# A nanobody against a sigma-70 region 4 domain protein

The binder covers a helical surface of tyrosines and aliphatic side chains, interspersed with polar and acidic groups. The target is an RNA polymerase sigma-70 region 4 domain-containing protein from Bacillota.

Target sequence: MKTFSMIREDLKNIRYYYSRQKEMTNSARIVGESTILKTIEAYNAAICQASPKLYELYVCMYVENKTQEAAAEEFGYAREHITRLNKQLLRFLQNHLTA

Starting nanobody: QVQLQESGGGLVQAGGSLRLSCAASGRTSSIKTMGWYRQAPGKEREFVATISRGGSTNYADSVKGRFTISRDNAKNTVYLQMNSLKPEDTAVYYCAANNFEFLASDRLLKQLVPYWGQGTQVTVSS

This is the structural model for those sequences.
Amino acid sequence: MKTFSMIREDLKNIRYYYSRQKEMTNSARIVGESTILKTIEAYNAAICQASPKLYELYVCMYVENKTQEAAAEEFGYAREHITRLNKQLLRFLQNHLTA
Amino acid sequence: QVQLQESGGGLVQAGGSLRLSCAASGRTSSIKTMGWYRQAPGKEREFVATISRGGSTNYADSVKGRFTISRDNAKNTVYLQMNSLKPEDTAVYYCAANNFEFLASDRLLKQLVPYWGQGTQVTVSS
Repeated sequence: MKTFSMIREDLKNIRYYYSRQKEMTNSARIVGESTILKTIEAYNAAICQASPKLYELYVCMYVENKTQEAAAEEFGYAREHITRLNKQLLRFLQNHLTA
Repeated sequence: QVQLQESGGGLVQAGGSLRLSCAASGRTSSIKTMGWYRQAPGKEREFVATISRGGSTNYADSVKGRFTISRDNAKNTVYLQMNSLKPEDTAVYYCAANNFEFLASDRLLKQLVPYWGQGTQVTVSS
């Protein structure tokens, strides 16, 4: 079972991957690209089982590369509420990811 | 939630044309990108075309120049005009919609598509 620290690192790497896709970057080769793709596939499979709220948060923050402040504004929530939702997302991922 | 309803599939001779439609209903204000995927028997569902709310389009290489995607934002409807059809185009065609801007051809982003239609069969006879 992954720790929150490991999940946070995976999410950081996933966010970086998608941010590179949004920028006009041709043919960029990232060391360990096949490893990150497998990680993203596993996270996406888990997220497909999540509640709509957690799904939308994951997409907003880690696929669209938005900050918690921007997500709060987009969803109409207080910033503190987004922080709590992100913690719920981490726990959801911990419970639905395999080693 | 969003419901997607495809129409326009059928049987057509090679070289012919079909126009697929997909109407979205429900919570459509959250939809940013719509598109089409297809699945032939024994194969993975593959990307065909996408269109953003702003009109930016993307096509799979295998259909570029033959297929045209368009959308009517007022009707929340996406269209796929399929010209010069080939037997290789035979598949179930699925409408897809998501709430983010880049519904790329990437199989990873396909995983994240939250809304799919039930599919419409397109059969191209030789």

All structures and binding outcomes here are computed, not measured. Numbering runs sequentially along each chain rather than following an antibody scheme. Each step makes replacements in the parent sequence, the best binder so far.

## CDR3 along the target helices

Does N99→P + F100→S + Q111→S give better affinity than the starting sequence has? Yes, far better predicted affinity. P99 rests against target Y55, which asparagine only grazed, and may also stiffen the loop. S100 trades target E64 for Y55 while keeping V59; S111 keeps a hydrogen bond to target N44 but drops one to E41. Binder K32 gains a salt bridge to target E56. All three replacements carry forward, their individual contributions unknown.

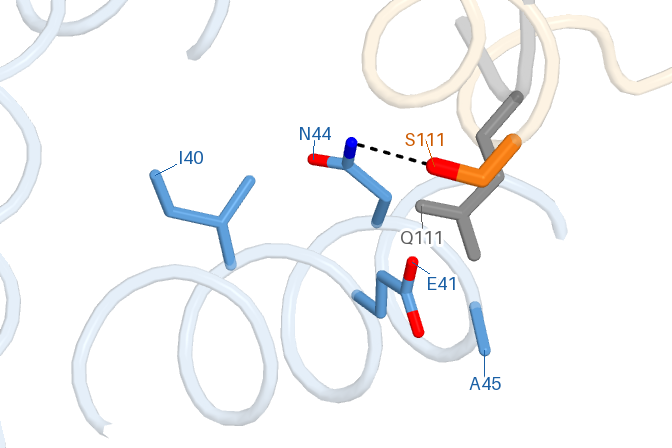
Q111→S, old side chain gray and new orange, with target I40, E41, N44 and A45 in blue. Each close-up shows one of several predicted models, with close polar atoms joined by dashes; some don't hold up in repeat predictions, and the text doesn't count them.

Does F102→M + D106→T + S111→H make the binder stickier? No, it is predicted to be far less sticky. No reliable pose emerges. Losing the ring against target Y55 and V59, or the small hydroxyl at N44, could be responsible.

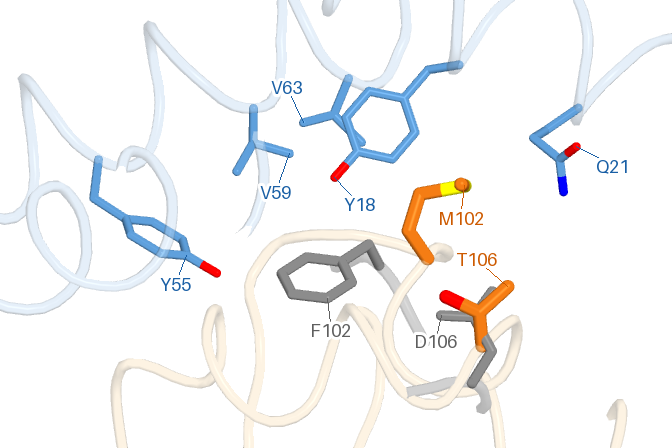
F102→M and D106→T, with target Q21, Y55 and V59.

Does N98→W + S100→F + L112→M strengthen the binder's hold? No, modelled binding gets much weaker. The parent's L112 nestles among target N44, I47, Y55 and Y58. Changing its shape while enlarging two other residues near Y55 may cause crowding, though the variant cannot be placed confidently.

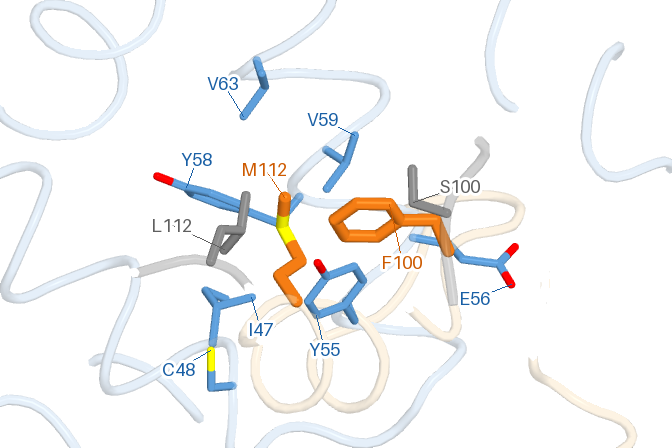
L112→M and S100→F laid onto the parent's pose, with target I47, Y55, Y58 and V59.

Does P99→L + R107→T + L108→F compromise binding? Yes, predicted binding suffers. L99 still meets target Y55, but neutral T107 loses the salt bridge to E41. F108 exchanges target L37 and I40 for Y18 and Q21 and gives up its backbone hydrogen bond to N44, suggesting that a ring fits awkwardly.

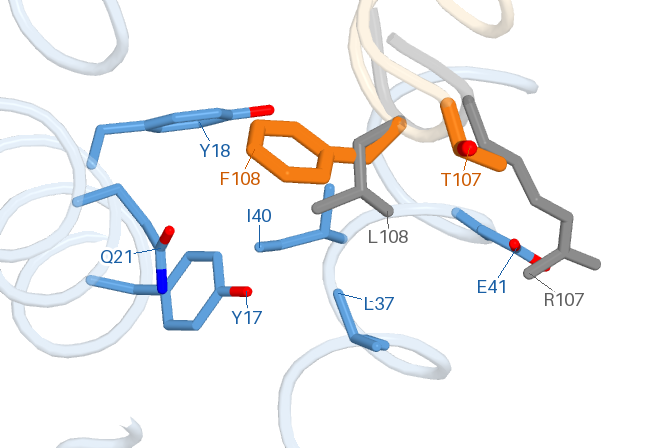
L108→F and R107→T, with target Y17, Y18, L37, I40 and E41.

True or false: would P99→I + S111→P + P114→T outperform the parent sequence? False, it is expected to underperform badly. Its pose is uncertain, but two prolines that lay against target Y55 are gone. The new proline removes the hydroxyl beside target N44 and may distort the loop.

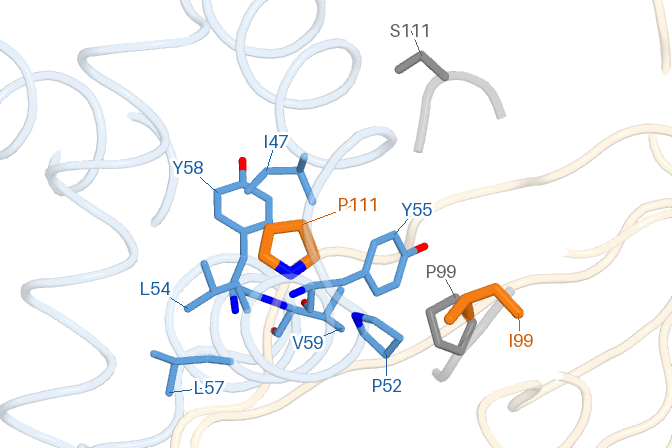
S111→P and P99→I laid onto the parent's pose, with target I47, P52 and Y55.

Should P99→D + F102→G + S111→R be avoided? Yes, computed binding drops sharply. With no dependable pose, the explanation is tentative: glycine strips away packing against target Y55 and V59, while charges replace compact neutral residues at Y55 and N44.

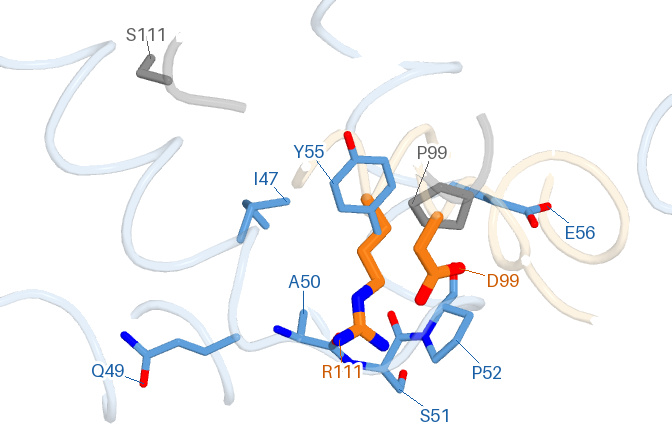
S111→R and P99→D laid onto the parent's pose, with target P52, Y55 and E56.

## Around target E41, N44 and C48

Does R107→K + L108→R + L112→S improve affinity over the parent sequence? No, predicted affinity is poorer. The binder sits differently, and none of the three positions keeps a steady target contact. The leucines probably anchor the parent on nonpolar target residues such as I40 and I47, which polar substitutes suit poorly.

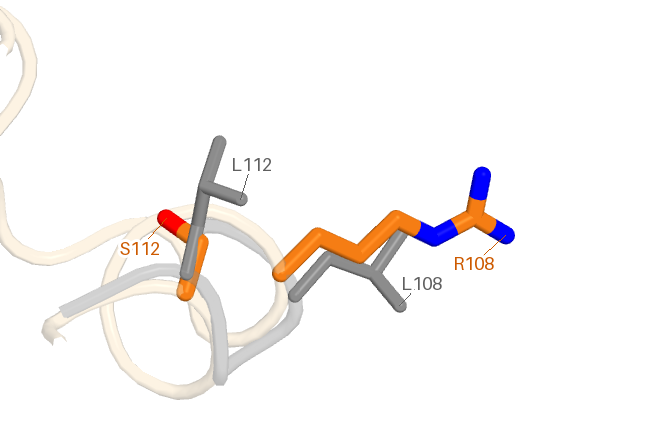
L112→S and L108→R, with the old binder laid onto the new pose.

Is the binder stickier with R107→E + P114→R? No, it is modelled as much less sticky. R114 retains target Y55 and adds hydrogen bonds to the backbone of C48 and A50. E107, however, loses the salt bridge to target E41 and may be repelled by it, while binder S100 loses target V59.

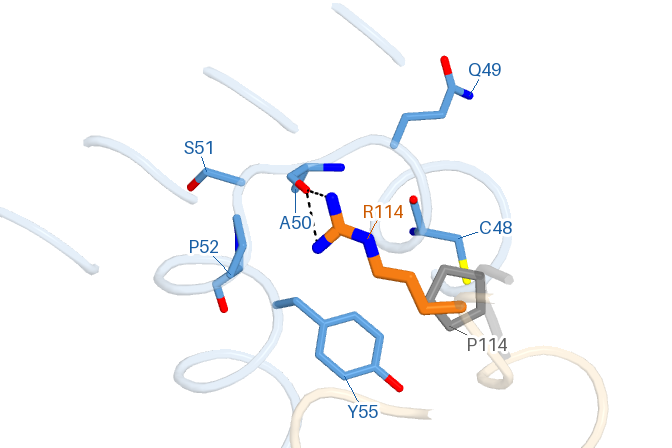
P114→R, with target C48, A50 and Y55.

Does R107→K + S111→M tighten the hold on the target? No, predicted binding is far weaker. Lysine preserves the charge but not the bridge to target E41. Methionine lies against target E41, N44 and A45, yet lacks serine's hydrogen bond. Added packing apparently does not repay the lost polar contacts.

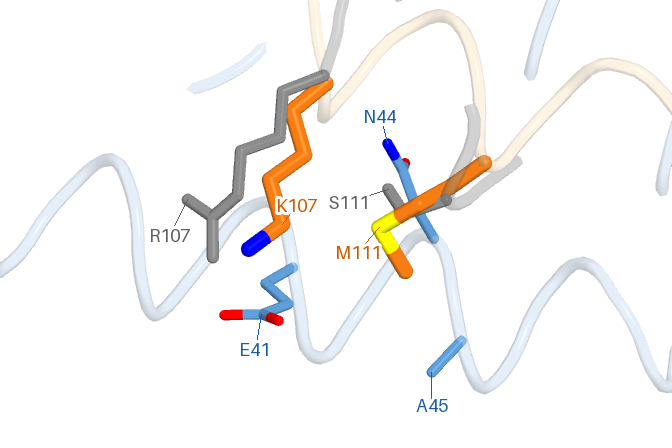
S111→M and R107→K, with target E41, N44 and A45.

## The patch around target Y55

Is binding compromised by P99→K + D106→S + L112→Y? Yes, severely, according to the prediction. No trustworthy pose shows why. Tyrosine may be too large for leucine's place between target I47 and Y58, and lysine lacks proline's rigidity beside Y55.

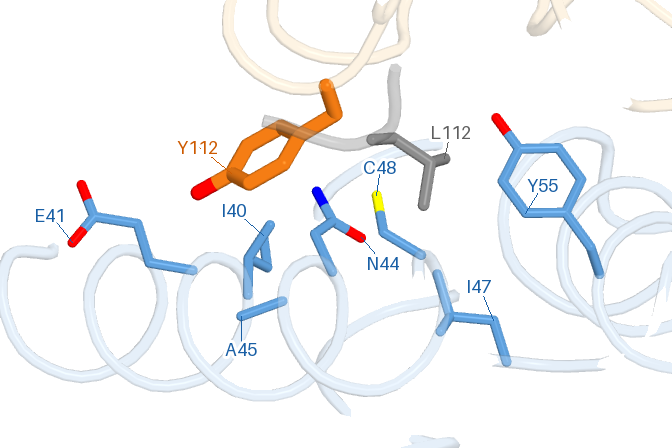
L112→Y, with target N44, I47 and Y55.

Would P99→L + S100→R outperform the parent sequence? No, it is predicted to underperform. L99 touches target P52 and Y55, and R100 forms salt bridges with target E56, E64 and E74. These gains do not explain the result; repulsion from target K66 or a loop loosened without proline might.

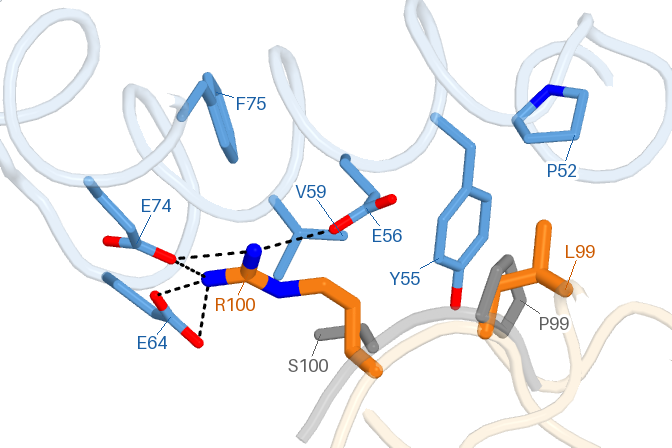
S100→R and P99→L, with target Y55, E56, E64 and E74.

Should a designer avoid S100→M + L109→V + L112→D? Yes, expected binding falls steeply. The pose is unresolved. Binder L109 had little contact to lose, so a likelier cause is aspartate's charge where leucine sat among target I47, Y55 and Y58.

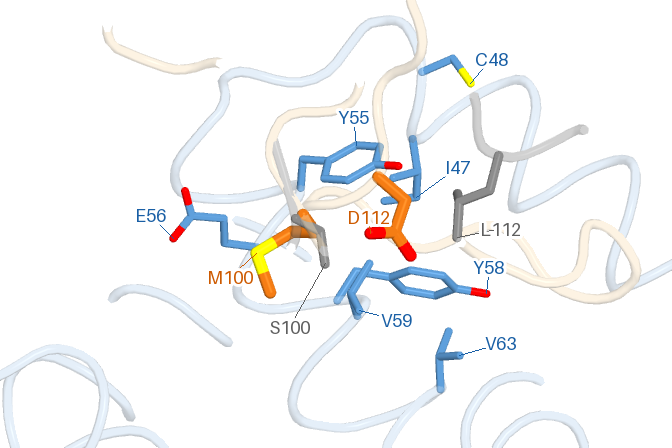
L112→D and S100→M laid onto the parent's pose, with target I47, Y55, Y58 and V59.

## The edge at target Y18 and Q21

Does L108→I + L109→R give better affinity than the parent sequence has? Yes, predicted affinity is better. I108 keeps target L37, I40 and the backbone hydrogen bond to N44, exchanging Y17 for Y18 and E41. Where leucine only brushed the surface, R109 lies against target Y18 and hydrogen-bonds to Q21, plausibly helped by its long stem and polar tip. Both replacements join the parent sequence.

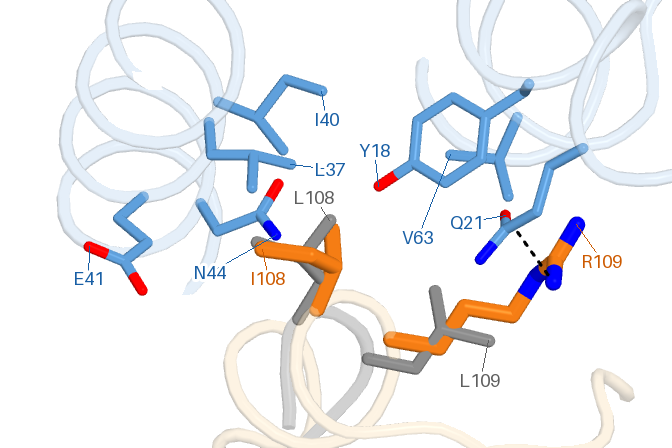
L108→I and L109→R, with target Y18, Q21, L37 and I40.

Does S100→F + R109→L make this new parent stickier? No, far less sticky in the prediction. Both positions revert to their starting residues, and L109 loses the hydrogen bond to target Q21. F100 still meets target Y55 and V59, but its bulk may displace neighbors: binder S30, K32 and F102 lose target P52, E56 and Y55, respectively.

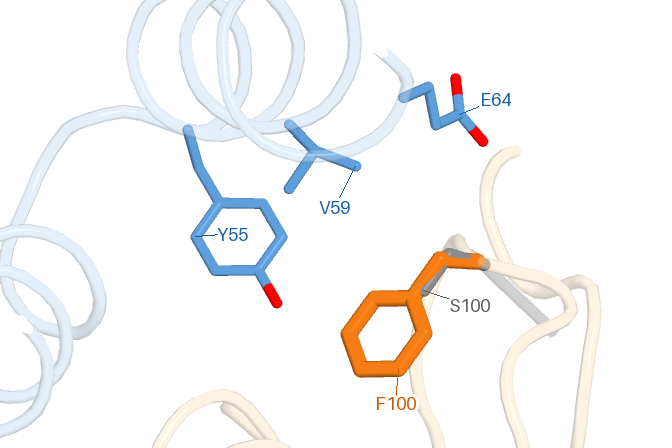
S100→F, with the old binder laid onto the new pose, near target Y55, V59 and E64.

## From target I47 to E64

Does F102→W + L112→I strengthen binding? No, computed binding weakens greatly. I112 keeps leucine's contacts. W102 leaves target Y55, retains V59, and gains V63 and a hydrogen bond to E64, while binder D106 loses its hydrogen bond to target Q21. The larger ring may shift the loop.

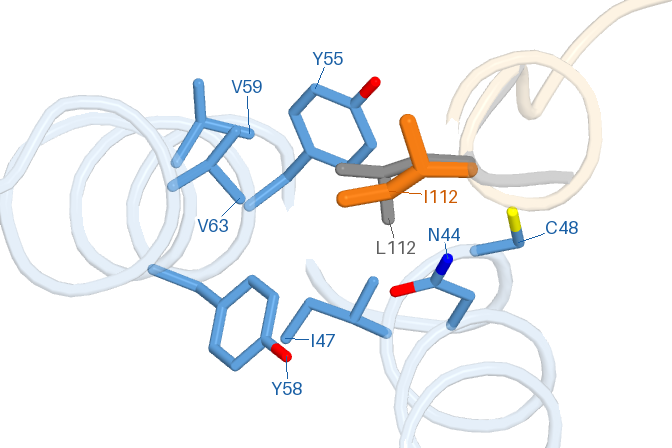
L112→I, with target N44, I47, Y55 and Y58.

Does S100→G + E101→Y + L112→K compromise binding? Yes, predicted binding is heavily compromised. No convincing pose is found. Lysine would bring charge into the nonpolar patch at target I47 and Y58, and glycine may slacken the loop over Y55.

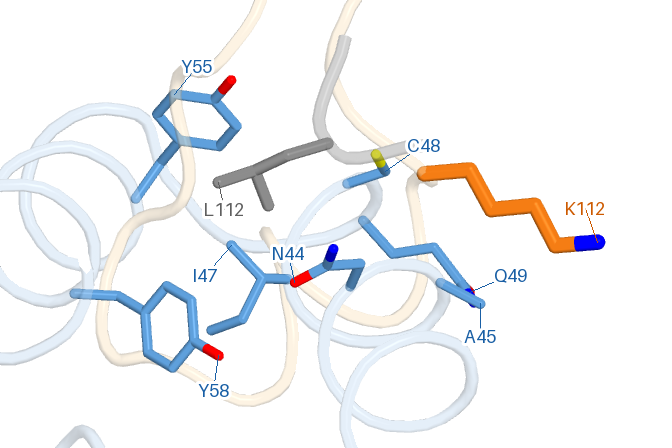
L112→K laid onto the parent's pose, with target I47, Y55 and Y58.

True or false: would R107→N + L112→I beat the parent sequence? False, it is expected to fall far behind. R107 only grazes target E41 in this parent, and N107 has no steady partner. I112 again preserves leucine's contacts, while binder F102 slips from target Y55 to V63. These small changes hardly explain so large a loss.

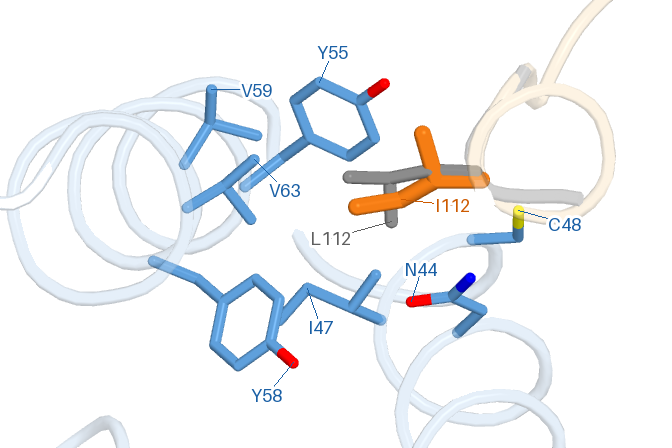
L112→I, with target I47, Y55, Y58 and V63.

Should E101→Y + V113→F be avoided? Yes, modelled binding drops a long way. In the parent, E101 only skims target E64, as V113 does target C48 and Y55. Aromatic rings here might disrupt the loop's shape, but there is no reliable pose to confirm that.

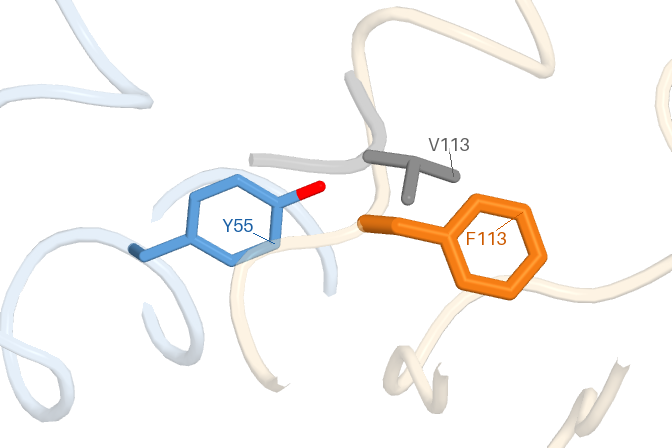
V113→F, with target Y55.

## The whole interface

The best design carries N99→P + F100→S + L108→I + L109→R + Q111→S and is predicted to bind far better than the start.

Final sequence: QVQLQESGGGLVQAGGSLRLSCAASGRTSSIKTMGWYRQAPGKEREFVATISRGGSTNYADSVKGRFTISRDNAKNTVYLQMNSLKPEDTAVYYCAANPSEFLASDRIRKSLVPYWGQGTQVTVSS

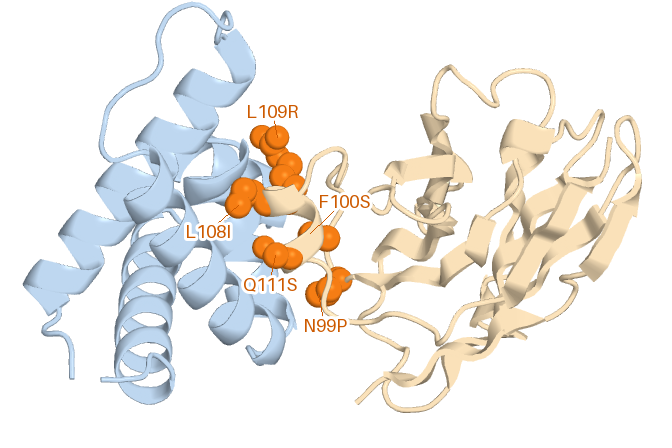
The final complex, target pale blue and binder pale orange, with side chains that differ from the start as orange spheres.

Because replacements always come in groups, preferences at single positions are inferences. The predictions favor a CDR3 that surrounds target Y55 with prolines at 99 and 114, a small serine at 100, phenylalanine at 102 and leucine at 112. They also favor a small hydrogen-bonding residue at binder 111 for target N44, a branched aliphatic at 108 for target L37 and I40, and arginine at 109 for target Y18 and Q21. Binder S30, K32 and D106 add supporting contacts, and R107 seems worth keeping despite its faint final contact.

The predictions disfavor combinations that replace binder L112, even conservatively, enlarge positions 100 or 111, or remove F102 or either proline. Extra salt bridges or hydrogen bonds alone do not ensure better predicted binding.